The binder covered a largely hydrophobic surface on an SCP2 sterol-binding domain-containing protein from Deinococci. This surface was formed mainly by helices and their connecting loops, with polar side chains among its leucines, phenylalanines and methionines.

Target sequence: MTAKELLLRMPEALDATAAGATSAVVQYEISEPVHHVLAGGELQALEGRASEPDLTVTIADTDLVELFHGRLNPMTAFMSGRLKVGGDIALAQRLVGFFDQEAMTSWAPEAEAAEASA

Starting binder sequence: NNFFNFSGGGKNFLGLMRLALIYVEIGLILKKVKSKEELEKEIKRVFKRQYPLLLRYFSPEIIEEQEKEAIKFFFKEFDKK

In silico complex, binder last:
Amino acid sequence: MTAKELLLRMPEALDATAAGATSAVVQYEISEPVHHVLAGGELQALEGRASEPDLTVTIADTDLVELFHGRLNPMTAFMSGRLKVGGDIALAQRLVGFFDQEAMTSWAPEAEAAEASA
Amino acid sequence: NNFFNFSGGGKNFLGLMRLALIYVEIGLILKKVKSKEELEKEIKRVFKRQYPLLLRYFSPEIIEEQEKEAIKFFFKEFDKK
Repeated sequence: MTAKELLLRMPEALDATAAGATSAVVQYEISEPVHHVLAGGELQALEGRASEPDLTVTIADTDLVELFHGRLNPMTAFMSGRLKVGGDIALAQRLVGFFDQEAMTSWAPEAEAAEASA
Repeated sequence: NNFFNFSGGGKNFLGLMRLALIYVEIGLILKKVKSKEELEKEIKRVFKRQYPLLLRYFSPEIIEEQEKEAIKFFFKEFDKK
């Protein structure tokens, strides 16, 4: 699954009850930029750039895929400048709580298979 | 559980993203602090504030370990100032 495909699929993992009335626009600066628009308990994933994002995430496509599969530690990515997050960091922390971890884990079967063989 | 492994990275994507965002916050604090003593105090304050959210993803032991790693990392970053 490509970085763009992962970001476009993230609405499937939204917990609408947890999101509540929160509004947010998140810009992802990957090779083909996309943005998320959260409003009214619904998340839209759109191609291109938002005019006034609340948050901007900058990361290479391959690094995003590696983060998602658990092969890149996000703290290491931040420390080396491979992951950059700008804007409303408190909002970013709230947004993390709006997604179903179990649903997102199912998108990375290769990492589970590697761990099982160990 | 094998799902979560800090030494080689883990599959707890959302928990790891919370930790990364804590590092982003500490990075902003680093620009303002004047001593390592002040930096350590601020790092501990951030981890204490985030503790209830981190417990959704990590054991208390892992959270304490990650706090120590953050202090170690940002002390090195402070020395580069």

The 81-residue minibinder made most of its contacts through its first helix. All structures and binding changes described here were computed, and none was checked by experiment. Each mutant added one substitution to the baseline, the best design up to that point.

## Mutant 1: L16R

Leu16, in the binder's first helix, rested against target Pro74. Replacing it with arginine was predicted to improve binding, and L16R entered the baseline. Arg16 kept the proline contact and hydrogen-bonded to the backbone of target Leu67 and Phe68. Its long stem probably preserved the packing while its guanidinium group reached carbonyl oxygens that leucine could not engage.

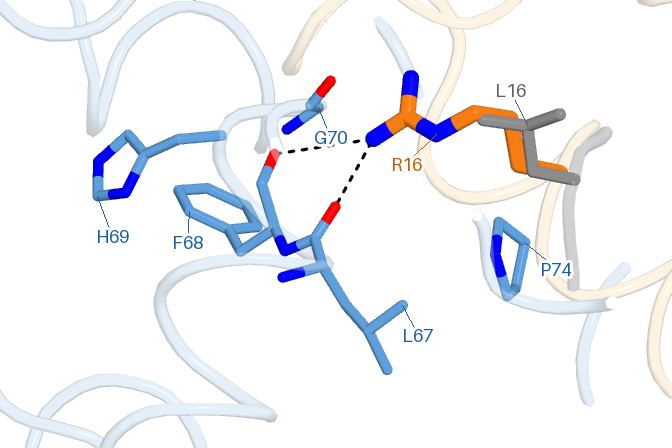
L16R near target Leu67, Phe68 and Pro74, with the old side chain gray, the new one orange and target residues blue. Here and below, any dashes link polar atoms that lie close in one sampled model; some don't hold up in repeat predictions, and the text doesn't count them.

## Mutant 2: L14S

Binder Leu14, in the same helix, lay against target Phe99, Gln101 and Met104, and its backbone hydrogen-bonded to Gln101. The serine mutant was predicted to bind more weakly and was dropped. Ser14 touched and hydrogen-bonded to Gln101 alone. Elsewhere, binder Phe4 reached target Met79, but Arg16 lost its bond to Phe68. A small polar residue probably left a hydrophobic patch uncovered.

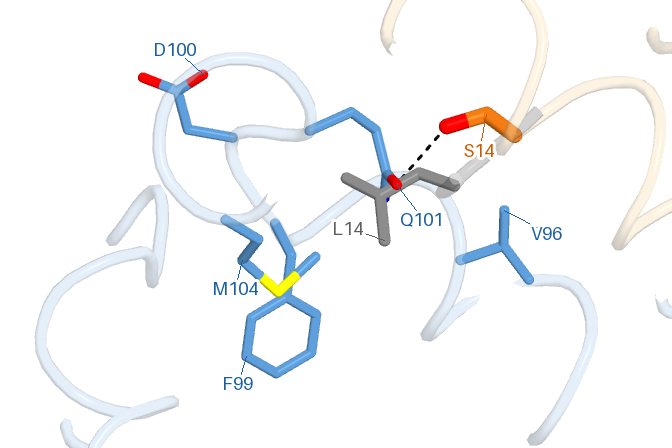
L14S beside target Phe99, Gln101 and Met104.

## Mutant 3: G8E

Gly8, in the loop before the binder's first helix, only grazed target Glu115. Glutamate here was predicted to be neutral, leaving the baseline unchanged. Glu8 found no lasting partner, so its charge presumably stayed in solvent.

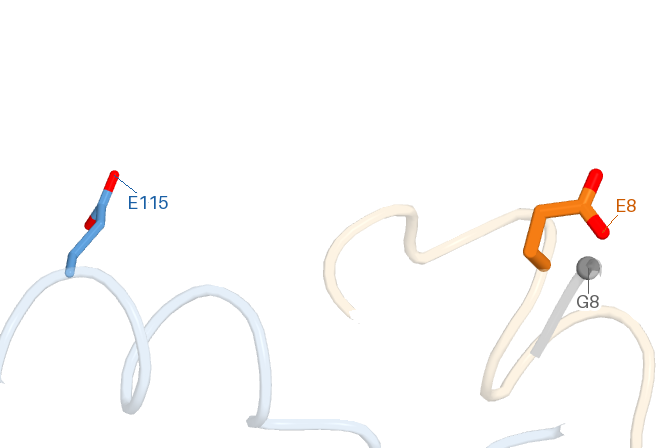
G8E with target Glu115.

## Mutant 4: R18K

Arg18, on the binder's first helix, hydrogen-bonded to the backbone of target Gln93 and leaned on Val96. The lysine mutant scored level with the baseline and was not kept. Lys18 traded Val96 for packing on Gln93, bonding to both its backbone and side chain, and the backbone of binder Leu21 also bonded to Gln93. Either long, basic donor seemed adequate.

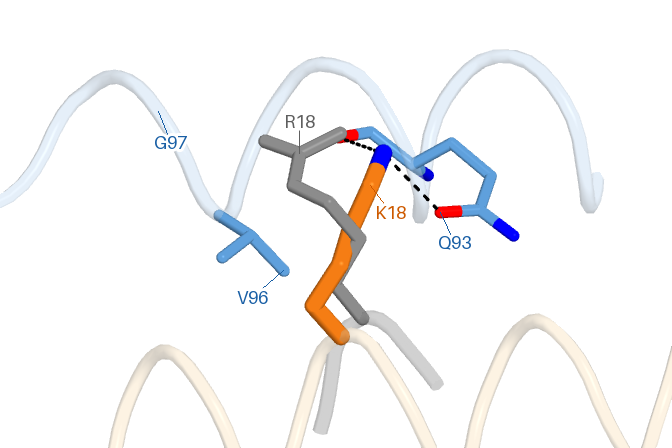
R18K next to target Gln93, Val96 and Gly97.

## Mutant 5: K11L

The backbone of binder loop residue Lys11 hydrogen-bonded to target Gln101. Leucine was predicted to impair binding, so lysine stayed. Leu11 lay against target Glu115, and the backbone bond disappeared. The loop may have shifted, and losing a positive charge near target glutamates may have added to the cost.

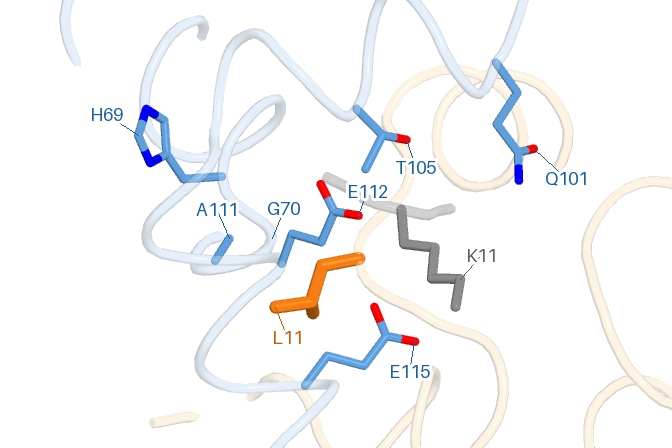
K11L among target Gln101, Thr105, Glu112 and Glu115.

## Mutant 6: R56Q

Arg56, in the binder's second helix, brushed target Gly97. Glutamine made no appreciable difference to predicted binding and was not adopted. Gln56 had no persistent target contact, suggesting that the original one had contributed little.

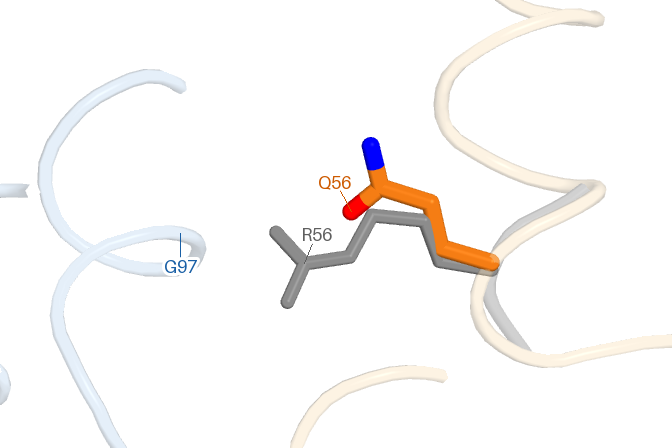
R56Q with target Gly97.

## Mutant 7: S7D

Binder loop residue Ser7 made only glancing contact with target Gly70 and Glu115. Aspartate was predicted to be deleterious and was discarded. Asp7 made no stable contact, and the contacts alone did not explain the decline. Repulsion from Glu115 or an altered loop shape was possible, although glutamate had been tolerated next door.

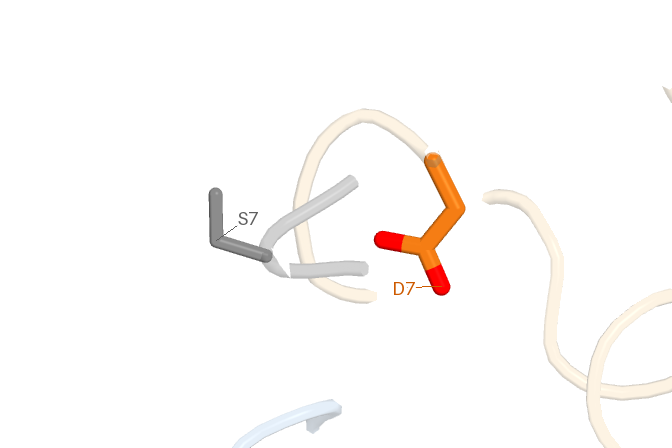
S7D with the old binder superposed on the new pose and no target residue near enough to draw.

## Mutant 8: F74L

Phe74, in the binder's third helix, had no consistent contact with the target. The leucine mutant scored below the baseline and was set aside. Leu74 actually gained contact with target Met79, so the interface offered no clear explanation. The aromatic ring may have supported the binder's own packing.

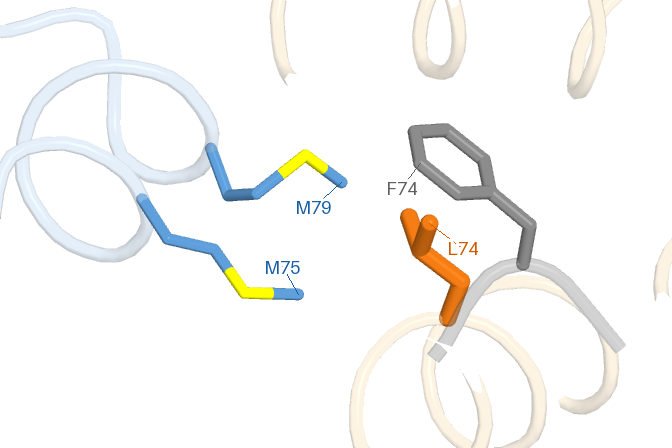
F74L near target Met75 and Met79.

## Mutant 9: F6P

Phe6, in the binder's opening loop, rested on target Asn73. Predicted binding was essentially unchanged with proline, and the baseline stood. Pro6 lost that contact and only skimmed target Met75. The ring's packing against a polar residue was apparently dispensable.

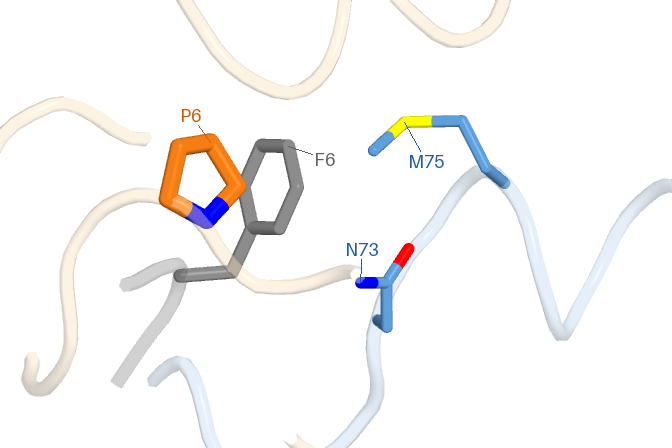
F6P beside target Asn73 and Met75.

## Mutant 10: K11R

Binder Lys11, whose backbone bonded to target Gln101, was next changed to arginine. The substitution was predicted to be neutral and was not retained. Arg11 kept that bond, added a backbone bond to target Thr105, and lay against Thr105 and Glu115. Taken with K11L, this suggested that a long, basic residue suited the position, with no evident gain from the extra contacts.

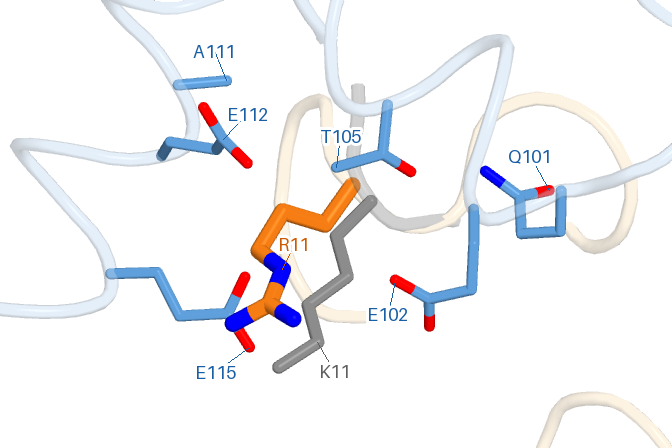
K11R among target Gln101, Thr105, Glu112 and Glu115.

## Mutant 11: F4I

Phe4, near the binder's N-terminus, did not reliably touch the target. The isoleucine mutant scored on a par with the baseline, which remained in place. Ile4 was equally detached, so the position probably mattered little to the interface.

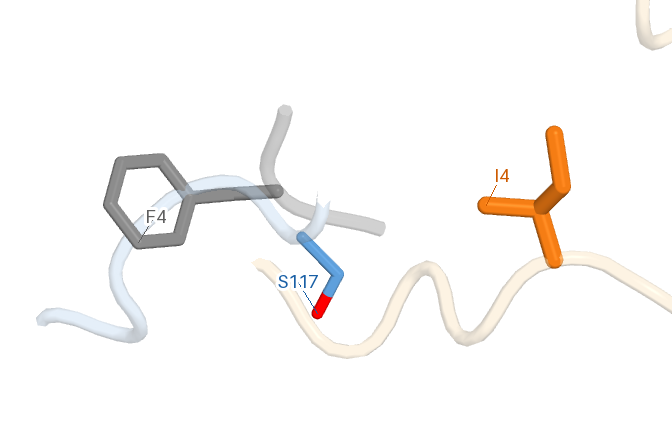
F4I near target Ser117, with the old binder superposed on the new pose.

## Mutant 12: G15N

Gly15, in the binder's first helix, lightly touched target Gln101. Asparagine was predicted neither to improve nor to impair binding and was left out. Asn15 remained just as marginal, while binder Ala20 gained contact with target Met75 and the Leu21 backbone bonded to Gln93. There seemed to be room for a side chain but little for it to grip.

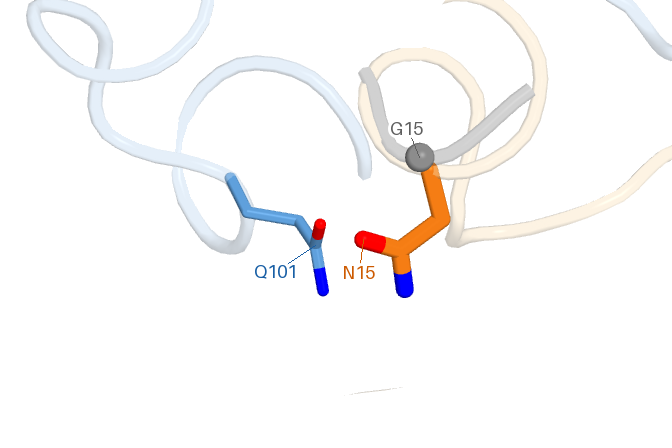
G15N next to target Gln101.

## Mutant 13: L19N

Leu19, further along the binder's first helix, sat against target Met75. With asparagine the binder was predicted to bind more weakly, so leucine was kept. Asn19 lost the contact, and Arg16 lost its bond to target Phe68, although the Leu21 backbone bonded to Gln93. A shorter, polar residue with lower helix propensity was probably a poor partner for methionine.

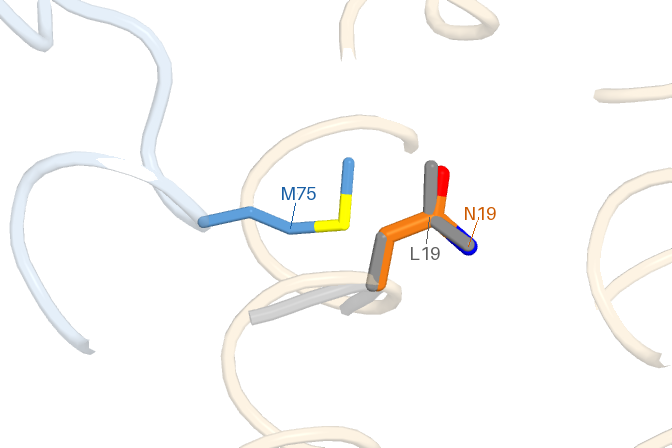
L19N beside target Met75.

## Mutant 14: A20I

Ala20, in the middle of the binder's first helix, touched target Pro74. The isoleucine mutant was predicted to bind much more tightly and became the baseline. Ile20 reached target Leu67 and Leu83 as well as Pro74. Binder Lys11, Phe13 and Arg16 also gained contacts with target Thr105, Leu64 and Leu67, respectively. The larger side chain probably filled a hydrophobic hollow and seated the helix more snugly.

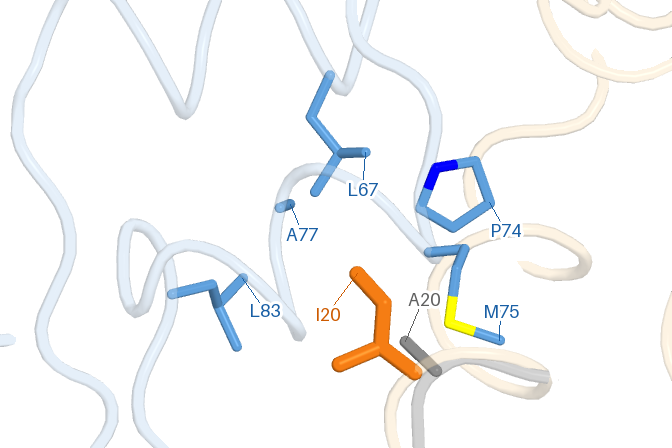
A20I among target Leu67, Pro74 and Leu83.

## Mutant 15: L21Y

Neighboring binder Leu21 nestled against target Val85, Ala92 and Gln93, with a backbone bond to Gln93. Tyrosine scored about the same as the baseline and was not carried forward. Tyr21 kept the packing and reached target Val96 but lost the hydrogen bond, changes that may have offset each other.

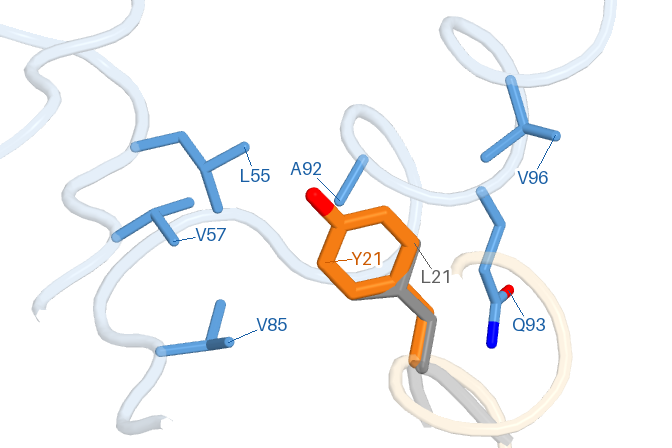
L21Y near target Val85, Ala92, Gln93 and Val96.

## Mutant 16: K76E

Lys76, in the binder's third helix, stood clear of the target. Reversing its charge with glutamate was predicted to be neutral, and the baseline was unchanged. Glu76 likewise formed no lasting contact, consistent with a position outside the interface.

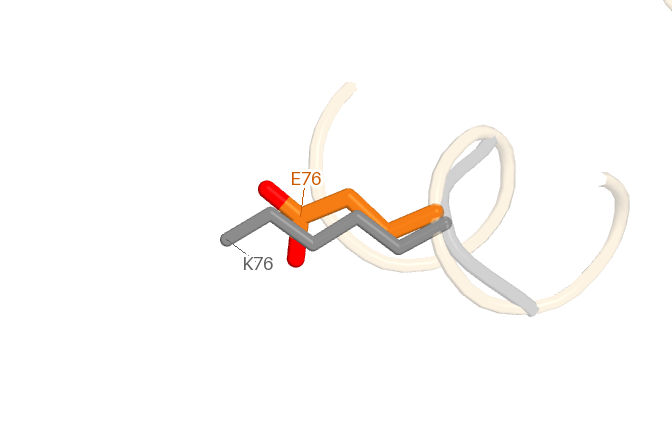
K76E, with no target residue close enough to draw.

## The resulting design and the target's preferences

The best design carried L16R/A20I. It was predicted to bind far more tightly than the starting binder, and its interface was modelled with confidence.

Final sequence: NNFFNFSGGGKNFLGRMRLILIYVEIGLILKKVKSKEELEKEIKRVFKRQYPLLLRYFSPEIIEEQEKEAIKFFFKEFDKK

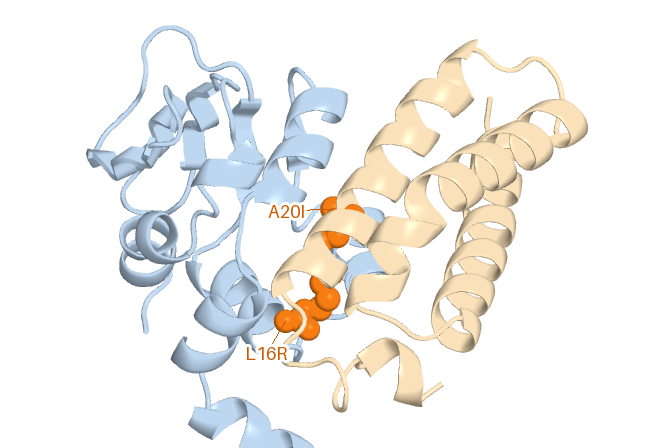
The final complex, with the target pale blue, the binder pale orange and the substituted side chains as orange spheres.

The predictions favored a helix that filled the target's hydrophobic surface and hydrogen-bonded along its edges. On the binder, they favored isoleucine over alanine at position 20, against target Leu67, Pro74 and Leu83, and arginine at 16, reaching the backbone of Leu67 and Phe68. Leucine suited position 14, against target Val96, Phe99 and Met104, and position 19, near Pro74 and Met75. Position 21 accepted leucine or tyrosine, while 11 and 18 accepted lysine or arginine beside target Gln101 and Gln93, respectively.

Binder Phe13, Met17, Tyr23, Val24 and Phe73 supplied further hydrophobic packing, though none was varied. Single substitutions at binder positions 4, 6, 8, 15, 56 and 76 made little predicted difference.

The predictions disfavored small polar residues at binder positions 14 and 19, leucine at 11, aspartate at 7, and leucine in place of Phe74, whose ring met target Phe78 in the final model.